# Tuning a minibinder for a Campylobacter DUF1104 protein

The target is a putative DUF1104 domain protein from Campylobacter.

Target sequence: MKKLGMVAICIAGSLFASSFEKNTNDELVAMISGADAKMMSEISFELHKRAGVLSEQANKIRADFRDKMRSKISTLKEGERRQFMSEFHKNYDKKIDELSVKEAKNFGFFGKKDRREARDCKIYDRMSKNR

Starting binder: SLIEQIIKAIEEVLENVADKEQFSALIKKLKKLQEENPGEDPKDQAILKEVISILEEELEDEDPDDDDRYNVLKAIADLLKQ

Backbone model:
């Protein structure tokens, strides 16, 4: 049923711009190889829109956390703020370091440890030259 | 001293979330410090210039998050305290 619907949509859509709001991402991607320029534009627009919705949701998660953490920190005394941030980042980085390669890829942490180590080396080298 | 002032400015950011706004504000503060101390020891002037350069490069990169920015600042501060 889905495959037959996809074939019919692709054949019909090759000549027309159409709305693809009800197609799954997999269905839209499967239609690409047979798409003319207009159909390709419609598929690309719909996928871009869906990616944009997901991106905005991710932005909100990060912004909400940042706002709440900043609010928490503002209730602490100065010495307490420094200790809180130190413990937070130490523990956060430990969790990143404990991820498998597969987990790091799936959760968006892939390469982060390596880039951090390279950056630390670069900083050390640059600061040492001026001493 | 100029080095102590750099450390103090960095440590103020280390007490908070190191977002891009905090980084940008820190860079502006350090550039002001550079303008206000033109006669300082050439080695200290070179260190300040390098710190500003490192922070500007980090700010321009799209990949760093708040954790990366914190760790950059911590690494610089630790080296300056040695």

All structures and binding outcomes here were computed, not measured.

## Round 1

E11→Q, L14→W, E15→D and D66→W versus the starting binder: far weaker, by prediction. Binder E15 had formed salt bridges with target R81 and R82, and binder D66 with target R66. The variant could not be placed reliably on the target, leaving the cause unclear.

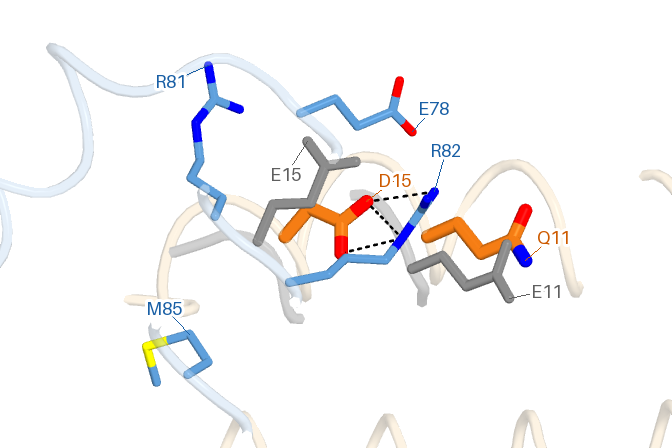
E15→D and E11→Q beside target E78, R81, R82 and M85, with old side chains gray, new ones orange and target residues blue. Here and below, any dashes link polar atoms that lie close in one sampled model; the text follows the consensus of the predictions, so the two can differ.

## Round 2

If tested, E58→Y, P64→D, Y70→N and L79→W should come out about level with the parent sequence. The salt bridge to target R119 from binder position 58 disappeared, while D64 made a new one. Binder N70 hydrogen-bonded to target H89 but left M85, and binder W79 traded target I123 for S128. Gains and losses may have cancelled, and the parent stayed.

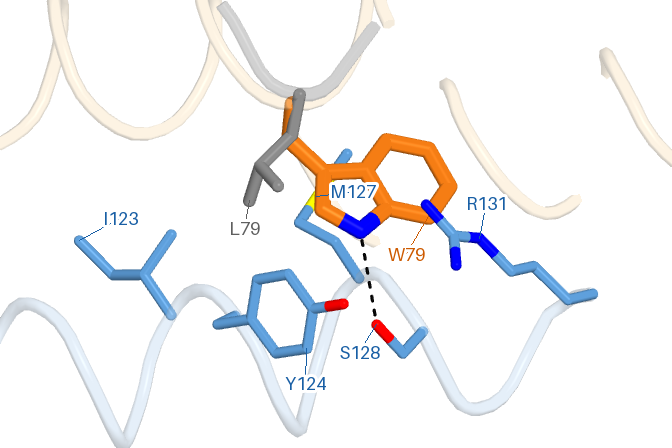
L79→W with target I123, Y124, M127, S128 and R131.

## Round 3

D63→R and Y70→W boosted predicted affinity. In helix 4, binder W70 kept the tyrosine's contacts with target M85 and H89 and also reached R82 and S86, plausibly because its larger ring covered more surface. Binder loop residue 63, previously without a steady partner, now lay against target R115 despite their like charges. Neither change was tested alone, and both entered the parent sequence.

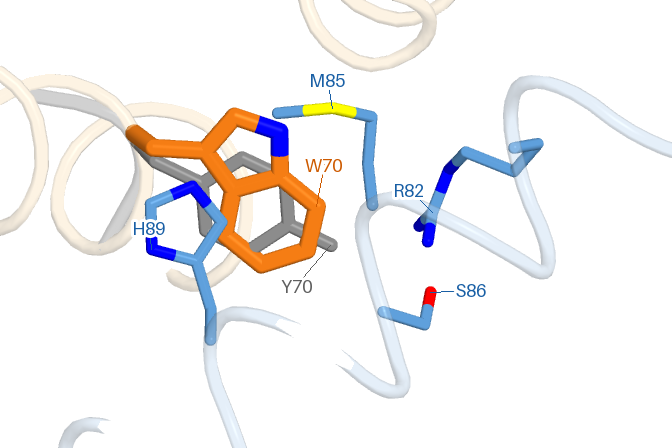
Y70→W with target R82, M85, S86 and H89.

## Round 4

With V17→F and D67→H in place, the modelled binding was worse than the parent's. Binder loop residue F17 still met target R66 and M69 but lost R70, perhaps a sign of excess bulk. Binder H67 gained a hydrogen bond to target D93 and gave up a salt bridge to K112. The pair was dropped.

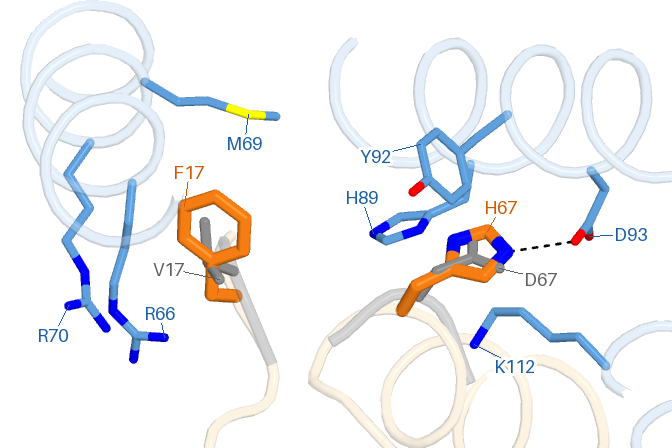
D67→H and V17→F with target R66, M69, R70, H89, Y92, D93 and K112.

## Round 5

Set against the parent sequence, E50→Y with R63→L was predicted to be weaker. In helix 3, binder E50 had been salt-bridged to target R126, whereas the neutral tyrosine rested on N130 instead. Binder L63 still touched target R115, making the lost charge pair the likelier cause.

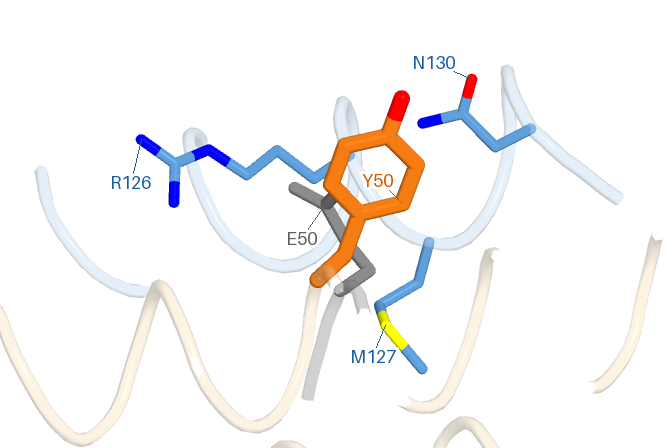
E50→Y with target R126, M127 and N130.

## Round 6

A binder carrying E15→Q, D19→L, K43→L and Q82→F should fall far behind the parent sequence. Leucine could not replace the salt bridge from binder D19 to target R70, but the model found no trustworthy binding arrangement, so no single change could be blamed.

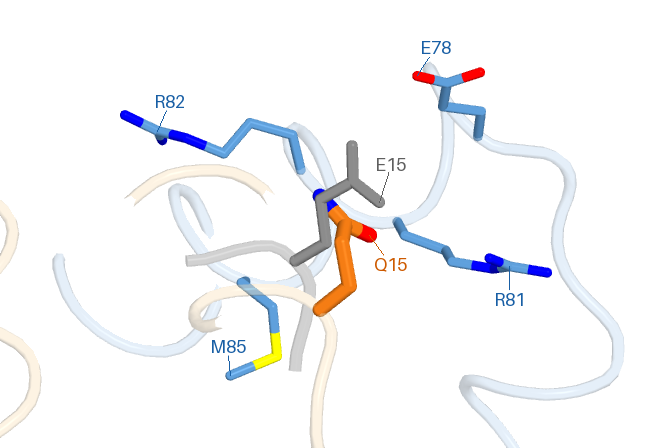
E15→Q, laid onto the parent's pose, with target E78, R81, R82 and M85.

## Round 7

N16→G and D67→H compromised predicted affinity. Binder H67 again swapped target K112 for a hydrogen bond to D93. Binder N16 had rested against target I73, which glycine only grazed. Removing that side chain may also have loosened the loop, since nearby binder L14 and E15 lost their close fit against target R82.

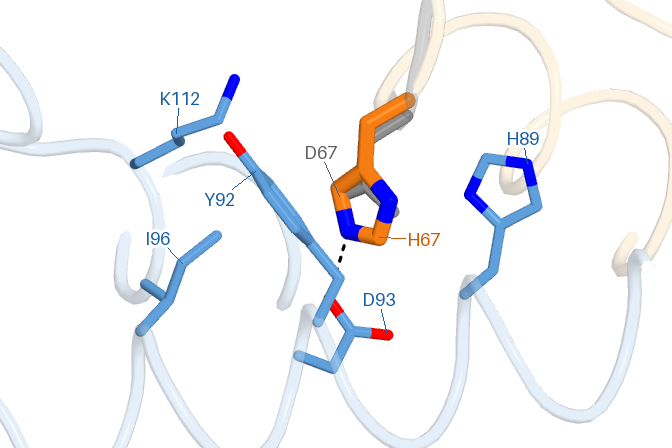
D67→H with target H89, Y92, D93, I96 and K112.

## Round 8

With E57→L and D68→S, the target was engaged far less well in the model. Binder E57 had bridged to target K122 and R126, and binder D68 to target K112 and R119. Leucine merely brushed R126, and serine managed a hydrogen bond to R119. Stripping negative charge from such a basic surface probably explained the drop.

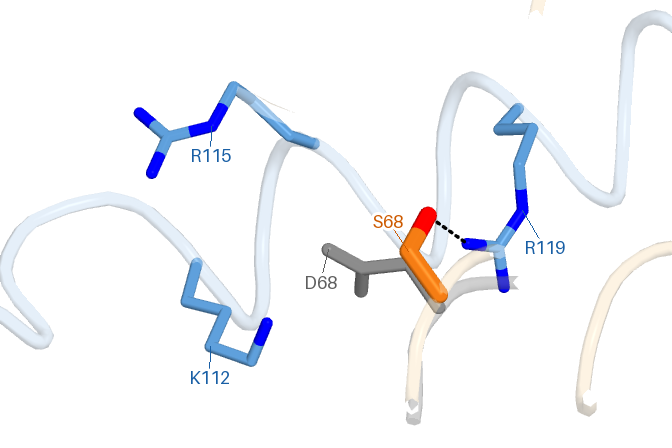
D68→S with target K112, R115 and R119.

## Round 9

V17→A and L80→Y versus the parent sequence: a far weaker predicted binder. Binder V17 had nestled against target R66, M69 and R70, a site alanine seemed too small to fill. Binder Y80 kept its contact with target M127, hydrogen-bonded to its backbone and reached R131, yet the pair still lost.

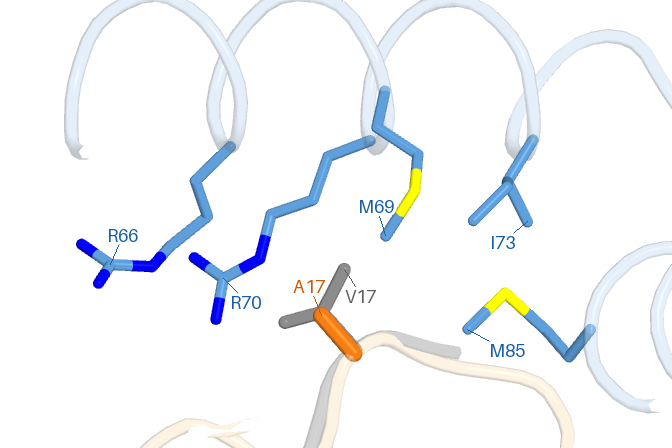
V17→A with target R66, M69, R70, I73 and M85.

## Round 10

If made together, Q45→L, I47→M, P64→M and D67→H should come out ahead of the parent sequence. Binder M47 extended beyond target N130 to M127 and R131, and binder M64 found target R119, where proline had no steady contact. Long, flexible methionines suit the greasy stems of arginines, which may have helped.

Binder H67 hydrogen-bonded to target H89 and D93, removing an acid from beside D93, though it had also appeared in two losing variants. Binder L45 made no lasting contact. The credit could not be divided, and all four changes were carried forward.

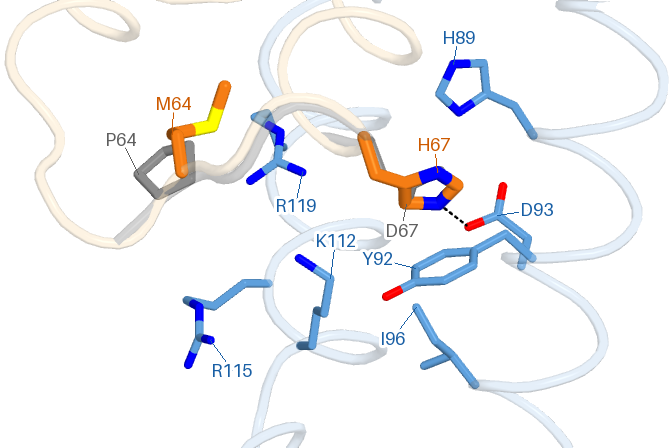
D67→H and P64→M with target H89, Y92, D93, I96, K112, R115 and R119.

## Round 11

V17→P and K43→Q lowered computed affinity. Binder P17 kept valine's partners and added target M85, while binder position 43 stayed peripheral. Those contacts did not explain the result, though proline may have reshaped the loop: binder N16 lost target I73.

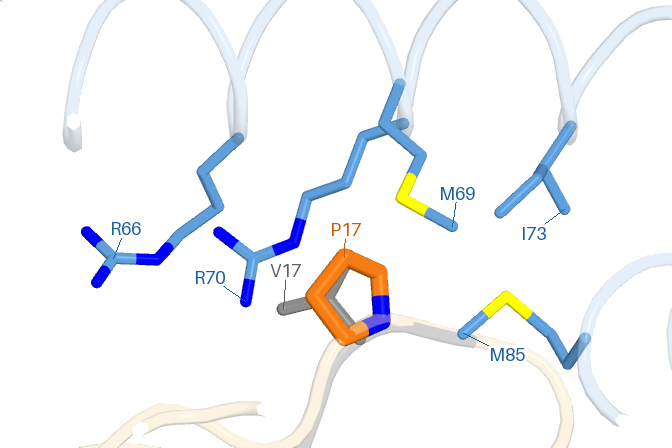
V17→P with target R66, M69, R70, I73 and M85.

## Round 12

With D19→Y, E58→R, K74→E and I76→M, predicted binding was far worse than the parent's. Binder Y19 lost hold of target R66 and R70, and binder R58 put a positive charge near target K122. These changes probably outweighed a new salt bridge from binder E74 to target R82. Binder M76 touched target M127, as isoleucine had.

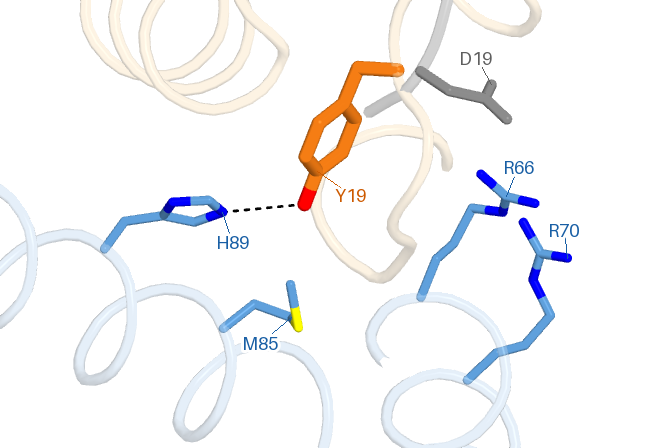
D19→Y with target R66, R70, M85 and H89.

## Round 13

E15→R and S53→T versus the parent sequence: roughly equivalent in the prediction. Binder R15 turned a like-charge encounter with target E78 into a salt bridge, while binder T53 lost serine's hydrogen bond to target R126. The effects may have offset each other, and neither change was kept.

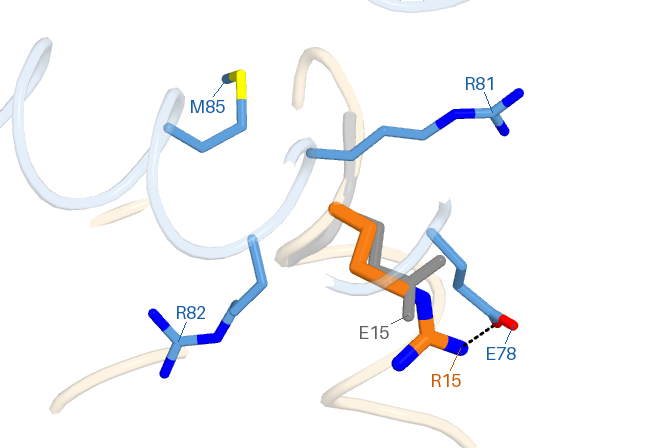
E15→R with target E78, R81, R82 and M85.

## Round 14

If tested, L14→I, K43→F, A46→S and I54→D should trail the parent sequence badly. Binder I54 had sat against target I123, R126 and M127. Aspartate bridged to R126 but abandoned both hydrophobic partners, probably a poor trade. Binder I14 also slipped off target R82, while binder F43 gained contact with target N130 and R131, and S46 stayed marginal.

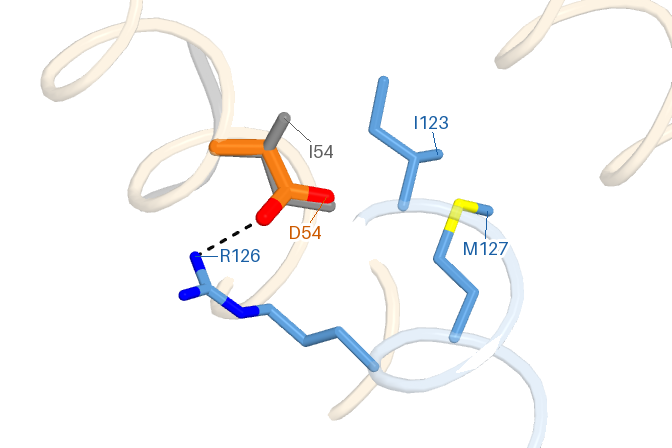
I54→D with target I123, R126 and M127.

## Round 15

N16→H and E50→R reduced modelled affinity. Binder H16 only skimmed target I73, and binder R50 replaced the salt bridge to target R126 with a hydrogen bond to its backbone. Together with round 5, this suggested that position 50 benefits from pairing with that arginine's charge.

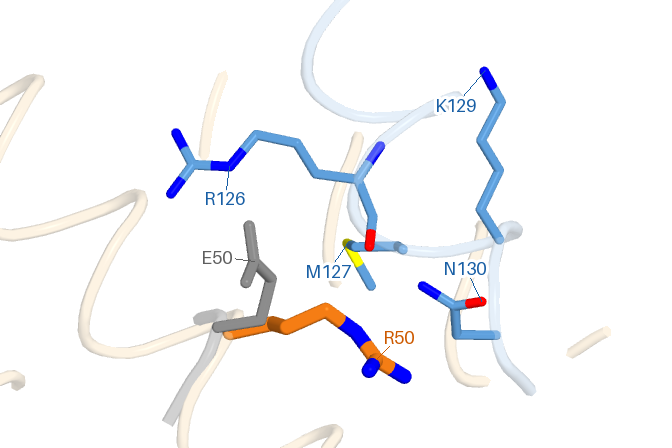
E50→R with target R126, M127, K129 and N130.

## Round 16

With D19→V, E50→D, E58→D and I76→E, the target was predicted to be held far less well. Binder V19 lost the salt bridge to target R70. Binder D50 kept its charge but, apparently too short, hydrogen-bonded to target N130 instead of pairing with R126. Binder D58 moved from target R119 to K122, and binder E76 pressed a charge against hydrophobic target I123 and M127.

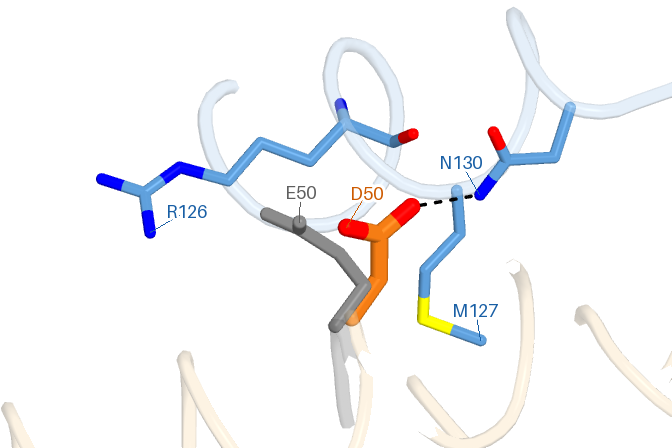
E50→D with target R126, M127 and N130.

## What this target wants

The best design came from round 10 and was predicted to bind far better than the start, with a confidently modelled interface. It carried Q45→L, I47→M, D63→R, P64→M, D67→H and Y70→W.

Final binder: SLIEQIIKAIEEVLENVADKEQFSALIKKLKKLQEENPGEDPKDLAMLKEVISILEEELEDERMDDHDRWNVLKAIADLLKQ

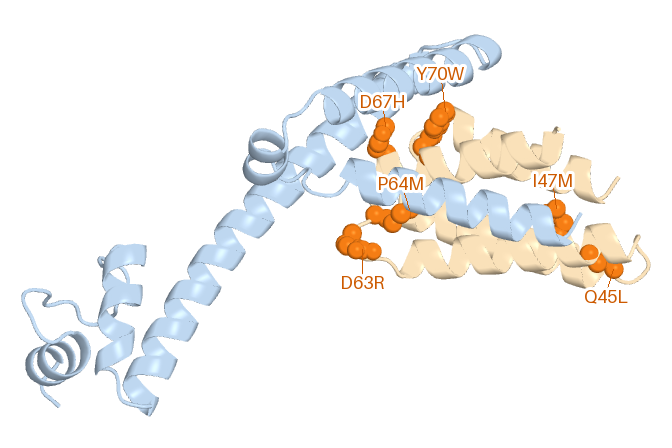
The final complex, with the target pale blue, the binder pale orange and side chains that differ from the start as orange spheres.

Changes always came in groups, so advice on single positions is inference. The predictions favor acids facing the target's basic residues: binder D19 for target R70, E50 for R126, E57 for K122 and R126, and D68 for K112 and R119. Length appears to matter as well as charge at position 50.

They also favor hydrophobic side chains at binder positions 47, 54, 76 and 79, over the patch around target I123 and M127. The preferred design places binder W70 across target M85 and H89, H67 by target H89 and D93, and M64 against target R119. In the binder's first loop, N16 and the compact V17 fared better than every variant that replaced them.

The predictions argue against removing those acids, putting charge on the hydrophobic patch, or resizing or stiffening residues 16 and 17. A new salt bridge did not guarantee a better predicted binder when existing contacts were lost along the way.